# Antibody Fv designs against a phasin domain-containing protein

Target, a phasin domain-containing protein: MSFQWDDFIKRVLDGASLLAAQTVKGAVDQARKDTETFLRDTREKLERWTRALAKGDLERDEFELLIAARRSNMKMHALQAAGVTQNSLERFRSGLISLLIDSAFDVVS

Starting Fv, with heavy (HC) and light (LC) chains each numbered sequentially: VH: EVQLVESGGGLVQPGGSLRLSCAASGFTIRSDVISWVRQAPGKGLEWVASIVLLFGLTDYADSVKGRFTISADTSKNTAYLQMNSLRAEDTAVYYCARGKIHNAGLDLWGQGTLVTVSS VL: DIQMTQSPSSLSASVGDRVTITCRASQDINKYLAWYQQKPGKAPKLLIYSADKLQSGVPSRFSGSGSGTDFTLTISSLQPEDFATYYCQQNLILAFTFGQGTKVEIK

Folding the sequences together gives this model.
């Protein structure tokens, strides 16, 4: 079963819109921009790791750790410029990590 | 096969309590949006509550806030609606429904369970 | 809360007619709108998600359009099984509110 990057992006962006509406109210557009930036900047790794997950060359727990370690790569410049509090940013980052993991598991199933 | 089954409806007096269950089979509710939607006799659909387990989010319609509580037990693959301080206007068929977090739609509905609040 | 207003509340039409139902949101909901069909005594059935995406198993005579605040459900050639009540719902912001419904009746 082949991994399709466009399907993964769509799943993540739609889920991030729901997450943003509840965690960074009033800055949903900024959250989408920051998510797109992260996905673009991390594409090579995300594709490689998700393909390894699908082939069984990477265990689910290992994949989760690799994604969780990308927290520091979620710069969130647009959300910061919009004046979103640090607490709200951290809740969005945490939700985004969960969403990335879940979206990858969905597309490799 | 993928389905949702509601249970726990019935007749209750005003001020009473009732707990509805929504049992899922054929899929895991961890990453889905589970919603309760009600329909009073002869009336339209009214959203009641939703839970998004992946994000730890819940919310309620203003008409039930403070009285109803949505929850889920992932080990039993079941969502619940605890209804307290029931009023006559809560009389309705209660549906549970599922949507995917990345979709904007409830693509799976249960059969509904009737709640009647009457003296 | 986001209010969802449907027009018309009811309509009468003949088999073969083109039917248009509109839905207006009180604020911008992007593409996060769904349409449902409900027949008496049955649970609602999803027709359209994300404003214009046809749900699997739904006939191609159903289509959705719009974004932002104004949305349309179109049935290109009404069939006997399409006589039902139709609802829109916004799915962007929790209180996922419904429109009041549009009943489509046989003329």
């Amino acid at each position: 079963m082949s991994f399709q990057w466009d399907d993964f992006i769509k799943r993540v962006l739609d889920g991030a819109s729901l997450l943003a509406a509840q965690t960074v109210k009033g800055a949903v557009d900024q959250a989408r921009k920051d998510t797109e930036t992260f996905l673009r900047d991390t594409r090579e790794k995300l594709e490689r790791w998700t393909r390894a997950l699908a082939k069984g060359d990477l265990e689910r727990d290992e994949f989760e750790l690799l994604i969780a370690a990308r927290r520091s790569n979620m710069k969130m410049h647009a959300l910061q410029a919009a004046g979103v509090t640090q607490n709200s940013l951290e809740r969005f980052r945490s939700g985004l990590i969960s969403l990335l993991i879940d979206s990858a598991f969905d597309v490799v199933s | 096969e993928v389905q949702l089954v509601e249970s726990g409806g019935g007749l209750v007096q005003p001020g009473g309590s009732l707990r509805l269950s929504c049992a899922a089979s054929g899929f895991t509710i961890r990453s889905d949006v589970i919603s309760w939607v009600r329909q009073a006799p002869g009336k339209g659909l009214e959203w009641v509550a939703s839970i998004v387990l992946l994000f730890g989010l819940t919310d309620y319609a203003d008409s039930v806030k403070g009285r109803f509580t949505i929850s889920a037990d992932t080990s039993k693959n079941t969502a619940y609606l605890q209804m307290n301080s029931l009023r006559a206007e809560d009389t309705a068929v209660y549906y549970c429904a599922r949507g995917k977090i990345h979709n904007a739609g409830l693509d799976l509905w249960g059969q509904g369970t009737l709640v009647t609040v009457s003296s | 809360d986001i209010q969802m207003t449907q027009s018309p509340s009811s309509l009468s039409a003949s088999v073969g007619d083109r039917v248009t139902i509109t839905c207006r949101a009180s604020q911008d909901i992007n593409k996060y709108l769904a349409w449902y069909q409900q027949k008496p005594g049955k649970a609602p059935k999803l027709l359209i998600y994300s404003a214009d995406k046809l749900q699997s198993g739904v006939p191609s005579r159903f289509s959705g359009s719009g974004s932002g605040t104004d949305f349309t459900l179109t049935i290109s050639s009404l069939q006997p099984e399409d006589f039902a009540t139709y609802y829109c719902q916004q799915n962007l912001i929790l209180a996922f509110t419904f429109g009041q419904g549009t009943k489509v009746e046989i003329k």

All structures here, and the binding outcomes drawn from them, are computed rather than measured.

## LC isoleucine 93 to serine

LC Ile93, in CDR-L3, only grazes target Ala21 and Gln22. With serine here, predicted binding is enhanced, and this candidate becomes the current lead. Ser93 lightly touches the same residues and target Leu18, while LC Leu94 takes over from LC Phe96 in packing against Leu18. The smaller side chain may let the loop settle differently.

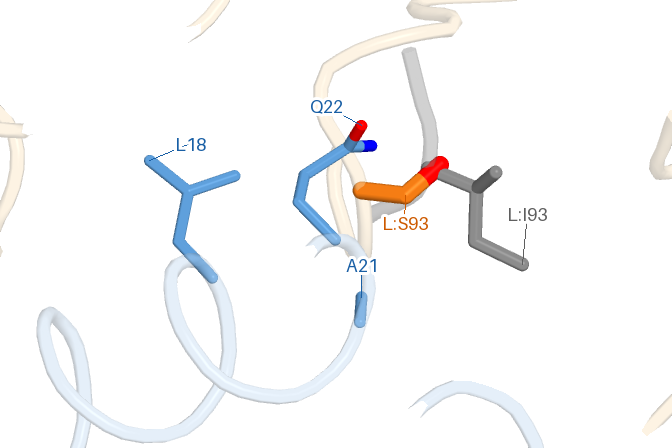
LC isoleucine 93 (old side chain, gray) to serine (new, orange), with target Leu18, Ala21 and Gln22 (blue). In every panel, a dashed line is a polar contact in that particular model; the text goes by what most predictions agree on, which may be fewer bonds.

## HC leucine 54 to glycine

HC Leu54, in CDR-H2, rests against target Ser98 and Asp102. The glycine variant is predicted to be a far weaker binder than the current lead and is dropped. It cannot be placed reliably on the target. Glycine removes the side chain and loosens the backbone, and either could explain the loss.

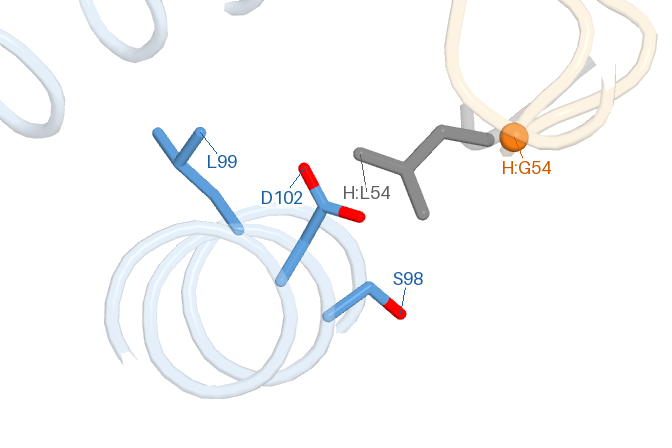
HC leucine 54 to glycine, overlaid on the earlier pose, with target Ser98, Leu99 and Asp102.

## LC tyrosine 32 to lysine and leucine 92 to phenylalanine

LC Tyr32, in CDR-L1, hydrogen-bonds to target Asp14, Ser17 and Arg32 and lies against the first two. LC Leu92, in CDR-L3, skims target Ser17, Leu18 and Ala21. The pair appears beneficial to predicted binding, and both replacements are carried forward.

Lys32 trades the hydrogen bonds for a salt bridge with Asp14, and Phe92 packs against target Ala21 and Val28. Charge pairing and fuller hydrophobic contact are both plausible gains, but their effects cannot be separated.

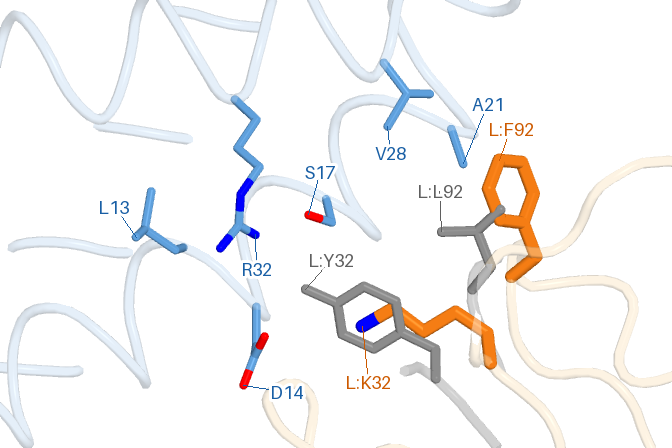
LC tyrosine 32 to lysine and leucine 92 to phenylalanine, with target Asp14, Ser17, Ala21, Val28 and Arg32.

## LC asparagine 91 to threonine

LC Asn91, in CDR-L3, makes slight contact with target Leu18. The candidate carrying threonine roughly matches the current lead in modelled binding and is not kept. Thr91 touches Leu18 just as lightly, so one small polar residue seems to serve as well as the other.

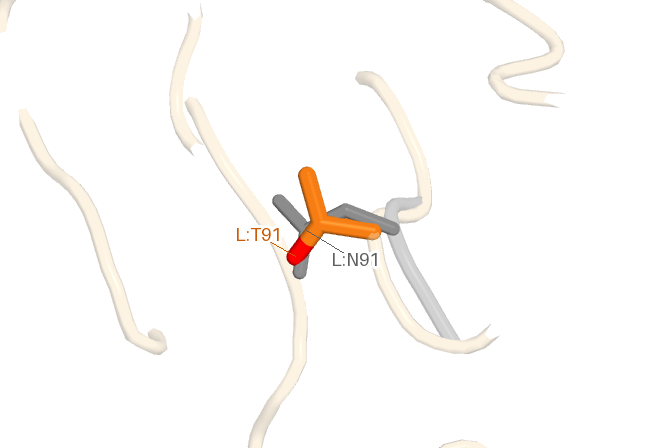
LC asparagine 91 to threonine, with no target residue near enough to draw.

## HC isoleucines 29 and 101 to valine

HC Ile29, in CDR-H1, has no stable target contact, while HC Ile101, in CDR-H3, packs against target Leu18. The computed verdict on the pair is inconsequential, and the current lead stands. Val29 stays off the interface, and Val101 brushes target Asp14, Gly15, Leu18 and Leu99. The closer packing of isoleucine may be dispensable.

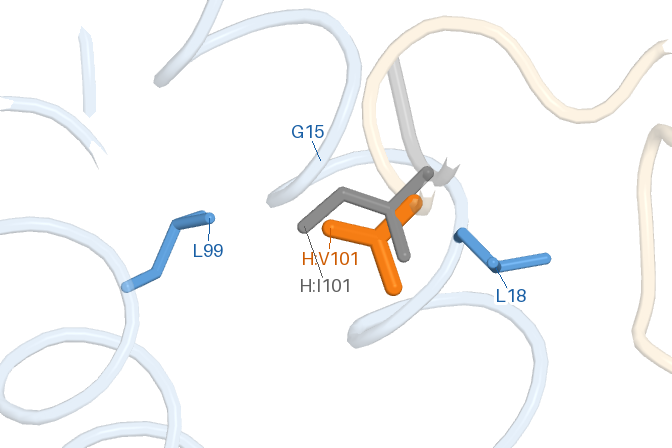
HC isoleucine 101 to valine, with target Gly15, Leu18 and Leu99.

## HC phenylalanine 55 to tyrosine and isoleucine 101 to proline

HC Phe55, in CDR-H2, sits against target Leu19, Gly95 and Leu99, and HC Ile101 against target Leu18. In the double mutant, predicted binding is sharply diminished, and neither replacement is kept. No dependable pose emerges. Tyrosine may push a hydroxyl into a nonpolar patch, or proline may distort CDR-H3.

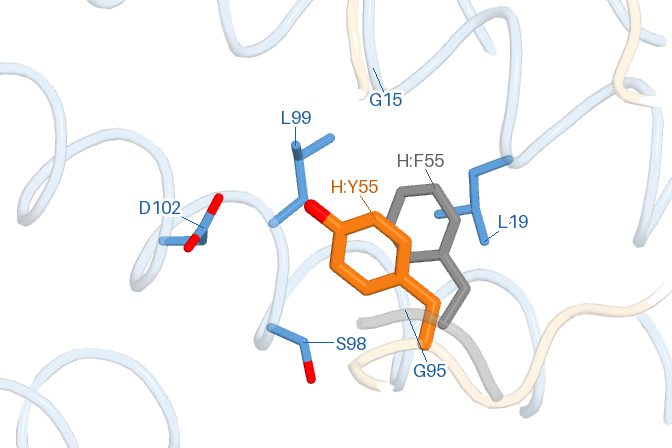
HC phenylalanine 55 to tyrosine, with target residues including Leu19, Gly95 and Leu99.

## HC threonine 58 to serine

HC Thr58, in CDR-H2, just reaches target Gln22. The serine variant is predicted to bind neither more nor less strongly than the current lead, so threonine stays. The touch on Gln22 disappears, as does the salt bridge from LC Lys32 to target Asp14, which suggests that neither is essential.

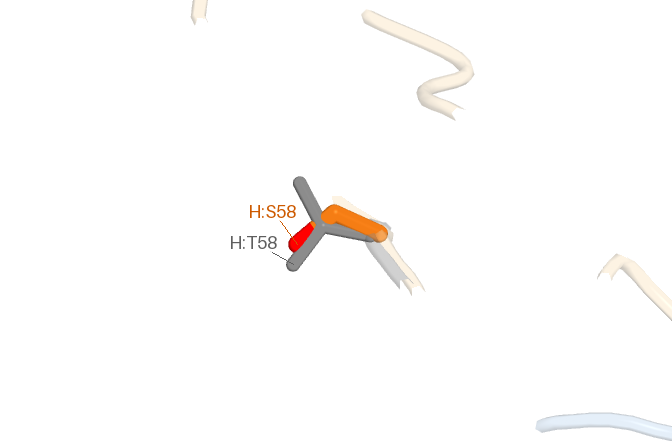
HC threonine 58 to serine, with no target residue in drawing range.

## HC valine 33 to leucine and isoleucine 101 to proline

HC Val33, in CDR-H1, grazes target Leu18, which HC Ile101 contacts more fully. Together the replacements appear highly detrimental to predicted binding and are discarded. Leu33 still only grazes Leu18, and Pro101 lightly touches target Asp14, Gly15 and Leu18.

Lost packing is a poor explanation, since Val101 also gives it up. Both candidates with Pro101 fare badly, hinting at a backbone constraint, though proline is never tried alone.

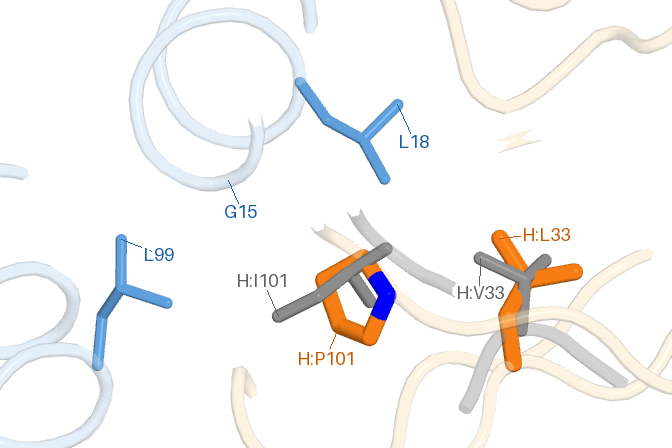
HC isoleucine 101 to proline and valine 33 to leucine, with target Gly15, Leu18 and Leu99.

## HC isoleucine 101 to valine and alanine 104 to proline

Within CDR-H3, HC Ile101 leans on target Leu18, and HC Ala104 makes no lasting target contact. The candidate carrying both replacements outperforms the current lead in predicted binding and takes its place.

Val101 again brushes target Asp14, Gly15, Leu18 and Leu99, and Pro104 gains no stable contact, so the contacts do not explain the improvement. Because Val101 brings no gain alongside HC Val29, Pro104 may be helping by stiffening the loop, alone or in concert with the valine.

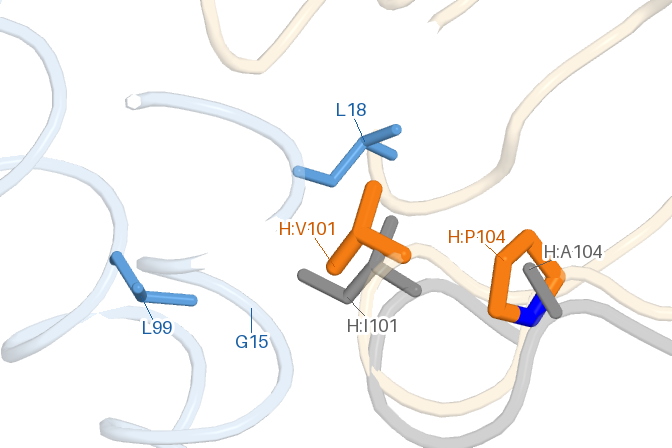
HC isoleucine 101 to valine and alanine 104 to proline, with target Gly15, Leu18 and Leu99.

## HC aspartate 59 to tyrosine and histidine 102 to asparagine

HC Asp59, in CDR-H2, hydrogen-bonds to target Gln22. HC His102, in CDR-H3, hydrogen-bonds to target Arg11 and packs against Arg11 and Asp14. The computed verdict is strongly detrimental, and the current lead stands. The candidate has no reliable bound position. Tyrosine may be too bulky beside Gln22, or asparagine too small to stand in for the histidine ring.

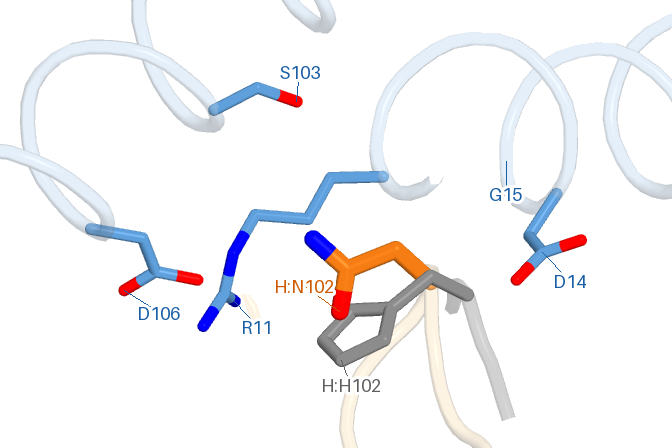
HC histidine 102 to asparagine, with target residues including Arg11, Asp14 and Gly15.

## HC aspartate 32 to serine and LC lysine 31 to tyrosine

In the current lead, neither HC Asp32 in CDR-H1 nor LC Lys31 in CDR-L1 holds a target contact. With both replaced, predicted binding is diminished, and the candidate is set aside. LC Tyr31 gains a hydrogen bond to target Asp14, HC Ser32 stays unengaged, and neighboring HC Ser31 loses its hydrogen bond to target Asp102. A shift in CDR-H1, or the loss of positive charge near Asp14, may outweigh the new bond.

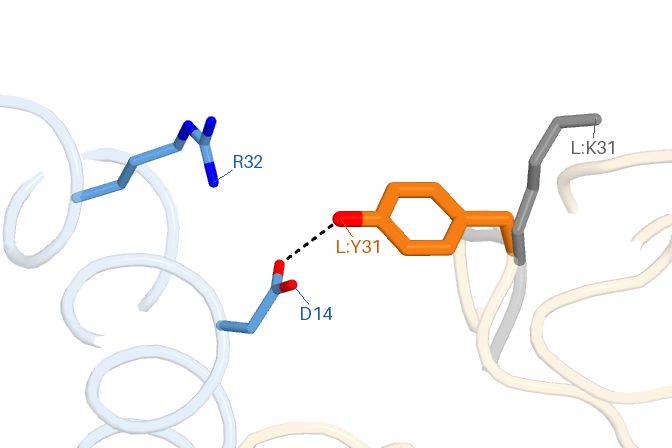
LC lysine 31 to tyrosine, with target Asp14 and Arg32.

## LC asparagine 30 to aspartate

LC Asn30, in CDR-L1, has no consistent contact with the target. The aspartate variant is expected to bind about as well as the current lead and is not adopted. Asp30 is equally unengaged, so its charge probably faces solvent.

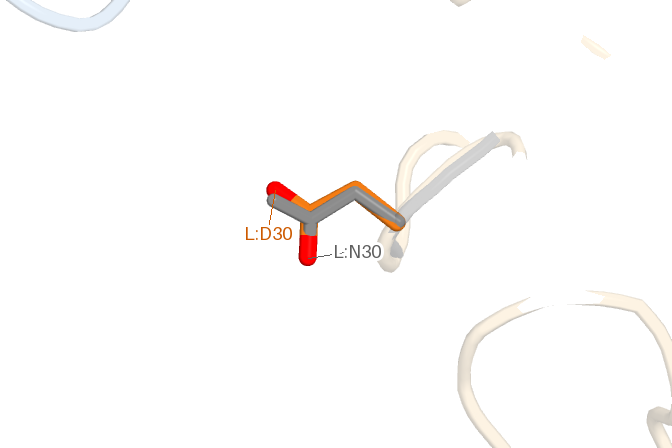
LC asparagine 30 to aspartate, with no target residue close enough to show.

## HC phenylalanine 55 to histidine

The ring of HC Phe55 covers target Leu19, Gly95 and Leu99. Histidine appears severely detrimental to predicted binding, and phenylalanine stays. The variant yields no trustworthy pose. This single replacement suggests that the patch of leucines and glycine needs a nonpolar ring, which also fits the earlier result involving tyrosine.

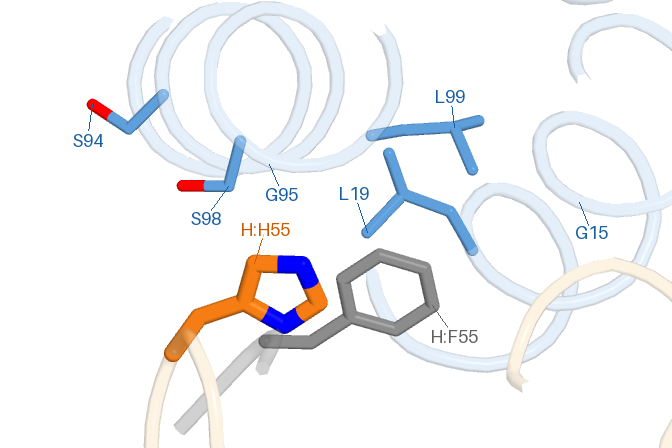
HC phenylalanine 55 to histidine, with target residues including Leu19, Gly95 and Leu99.

## HC leucine 54 to asparagine and LC serine 93 to proline

HC Leu54 packs against target Ser98, Leu99 and Asp102, while LC Ser93 skims target Leu18, Ala21 and Gln22. The candidate with both replacements falls far short of the current lead in modelled binding and is dropped. Its placement on the target is uncertain. As with glycine at HC 54, lost hydrophobic packing is a likely cause, although proline may also disturb CDR-L3.

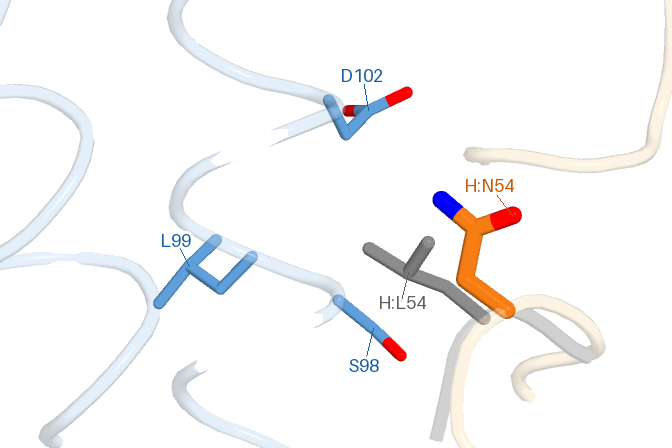
HC leucine 54 to asparagine, overlaid on the earlier pose, with target Ser98, Leu99 and Asp102.

## LC lysine 31 to tyrosine and lysine 53 to serine

Neither LC Lys31 nor LC Lys53, in CDR-L2, steadily contacts the target. The computed verdict is detrimental, and both lysines remain. Tyr31 again hydrogen-bonds to target Asp14, and Ser53 finds no partner, so the contacts do not account for the decline. Tyr31 is common to two weaker predictions, perhaps reflecting lost long-range attraction, but neither candidate isolates it.

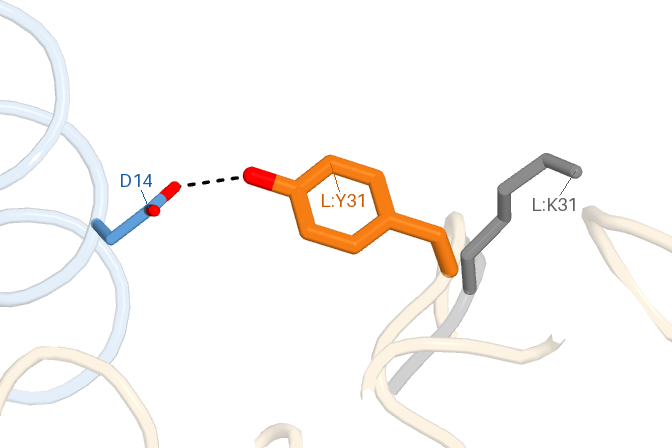
LC lysine 31 to tyrosine, with target Asp14.

## HC leucine 106 to phenylalanine

HC Leu106, in CDR-H3, lies outside the contact surface. With phenylalanine, predicted binding is preserved, and the current lead is unchanged. Phe106 does not engage the target either. LC Phe96 regains its packing against target Leu18, perhaps through a small internal shift, without evident benefit.

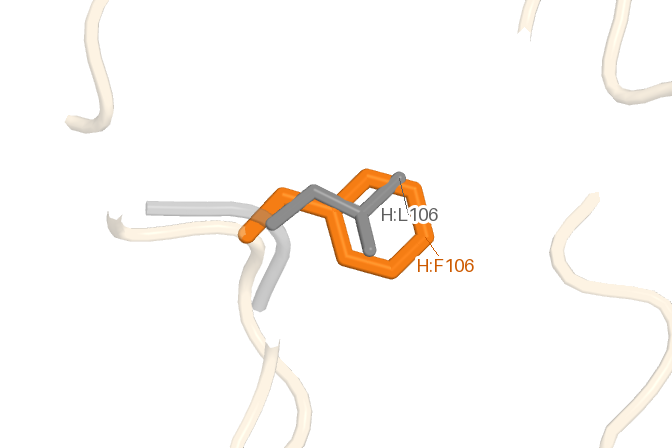
HC leucine 106 to phenylalanine, with no target residue near enough to include.

## LC asparagine 91 to serine and leucine 94 to phenylalanine

In CDR-L3, LC Asn91 grazes target Leu18, while LC Leu94 packs against target Leu18 and Gln22 and makes a backbone hydrogen bond to Gln22. The double variant is predicted to be a weaker binder than the current lead and is not kept.

Ser91 and Phe94 retain the side-chain contacts, but the backbone bond is gone. HC Phe55 also loses its packing against target Leu99, as does HC Leu57 against target Thr23. The bulkier ring may nudge the target away from CDR-H2, though Ser91 could contribute.

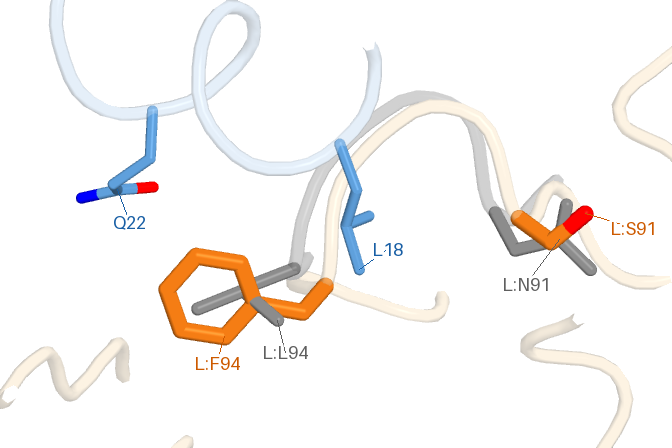
LC leucine 94 to phenylalanine and asparagine 91 to serine, with target Leu18 and Gln22.

## HC serine 31 to aspartate and LC leucine 94 to isoleucine

HC Ser31, in CDR-H1, hydrogen-bonds to target Asp102, and LC Leu94 engages target Leu18 and Gln22. The pair appears inconsequential for predicted binding and is not carried forward. Ile94 keeps the packing and the backbone bond, probably because it matches leucine in size. Asp31 lies against Asp102 despite their like charges, and HC Leu57 loses its packing against target Thr23. The contacts do not explain why these changes carry no net cost.

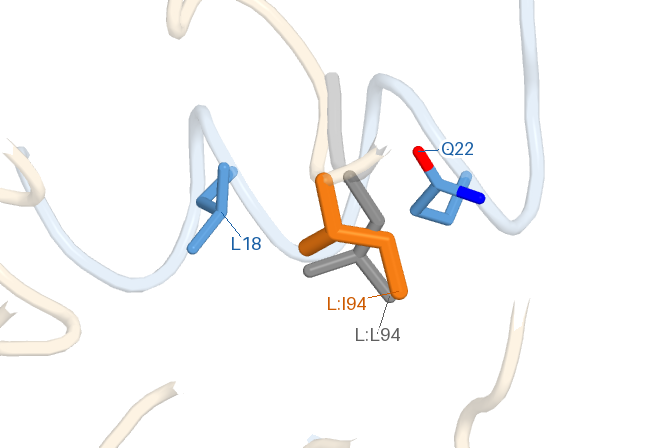
LC leucine 94 to isoleucine, with target Leu18 and Gln22.

## The final design and what the target favors

The best design combines LC tyrosine 32 to lysine, leucine 92 to phenylalanine and isoleucine 93 to serine with HC isoleucine 101 to valine and alanine 104 to proline. It is predicted to bind far better than the starting Fv, with a confidently modelled interface.

Final sequence: VH: EVQLVESGGGLVQPGGSLRLSCAASGFTIRSDVISWVRQAPGKGLEWVASIVLLFGLTDYADSVKGRFTISADTSKNTAYLQMNSLRAEDTAVYYCARGKVHNPGLDLWGQGTLVTVSS VL: DIQMTQSPSSLSASVGDRVTITCRASQDINKKLAWYQQKPGKAPKLLIYSADKLQSGVPSRFSGSGSGTDFTLTISSLQPEDFATYYCQQNFSLAFTFGQGTKVEIK

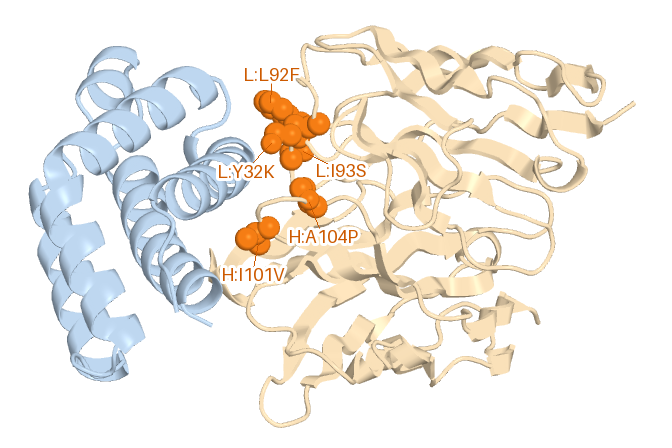
The final complex, with the target pale blue, the binder pale orange and side chains that differ from the start as orange spheres.

On this helical site, the predictions most clearly favor hydrophobic side chains in CDR-H2: leucine at HC 54 against target Ser98, Leu99 and Asp102, and phenylalanine at HC 55 against target Leu19, Gly95 and Leu99. HC Leu57 extends this packing to target Gln22 and Thr23. In CDR-L3, they favor a small serine at LC 93 and a leucine-sized aliphatic residue at LC 94 against target Leu18 and Gln22. LC Phe92, covering target Ala21 and Val28, is supported only as a pair with LC Lys32, whose salt bridge does not persist in the final model. HC Val101 and Pro104 are likewise favored as a pair.

The polar contacts to retain are HC Asp59 with target Gln22 and HC His102 with target Arg11, since replacing both carries a large predicted cost. The bond from HC Ser31 to target Asp102 looks more negotiable.

The predictions argue against glycine at HC 54 and histidine at HC 55. On the weaker evidence of paired replacements, they also discourage asparagine at HC 54, tyrosine at HC 55, proline at HC 101, an aromatic ring at LC 94, and tyrosine in place of LC Lys31, even though it adds a hydrogen bond.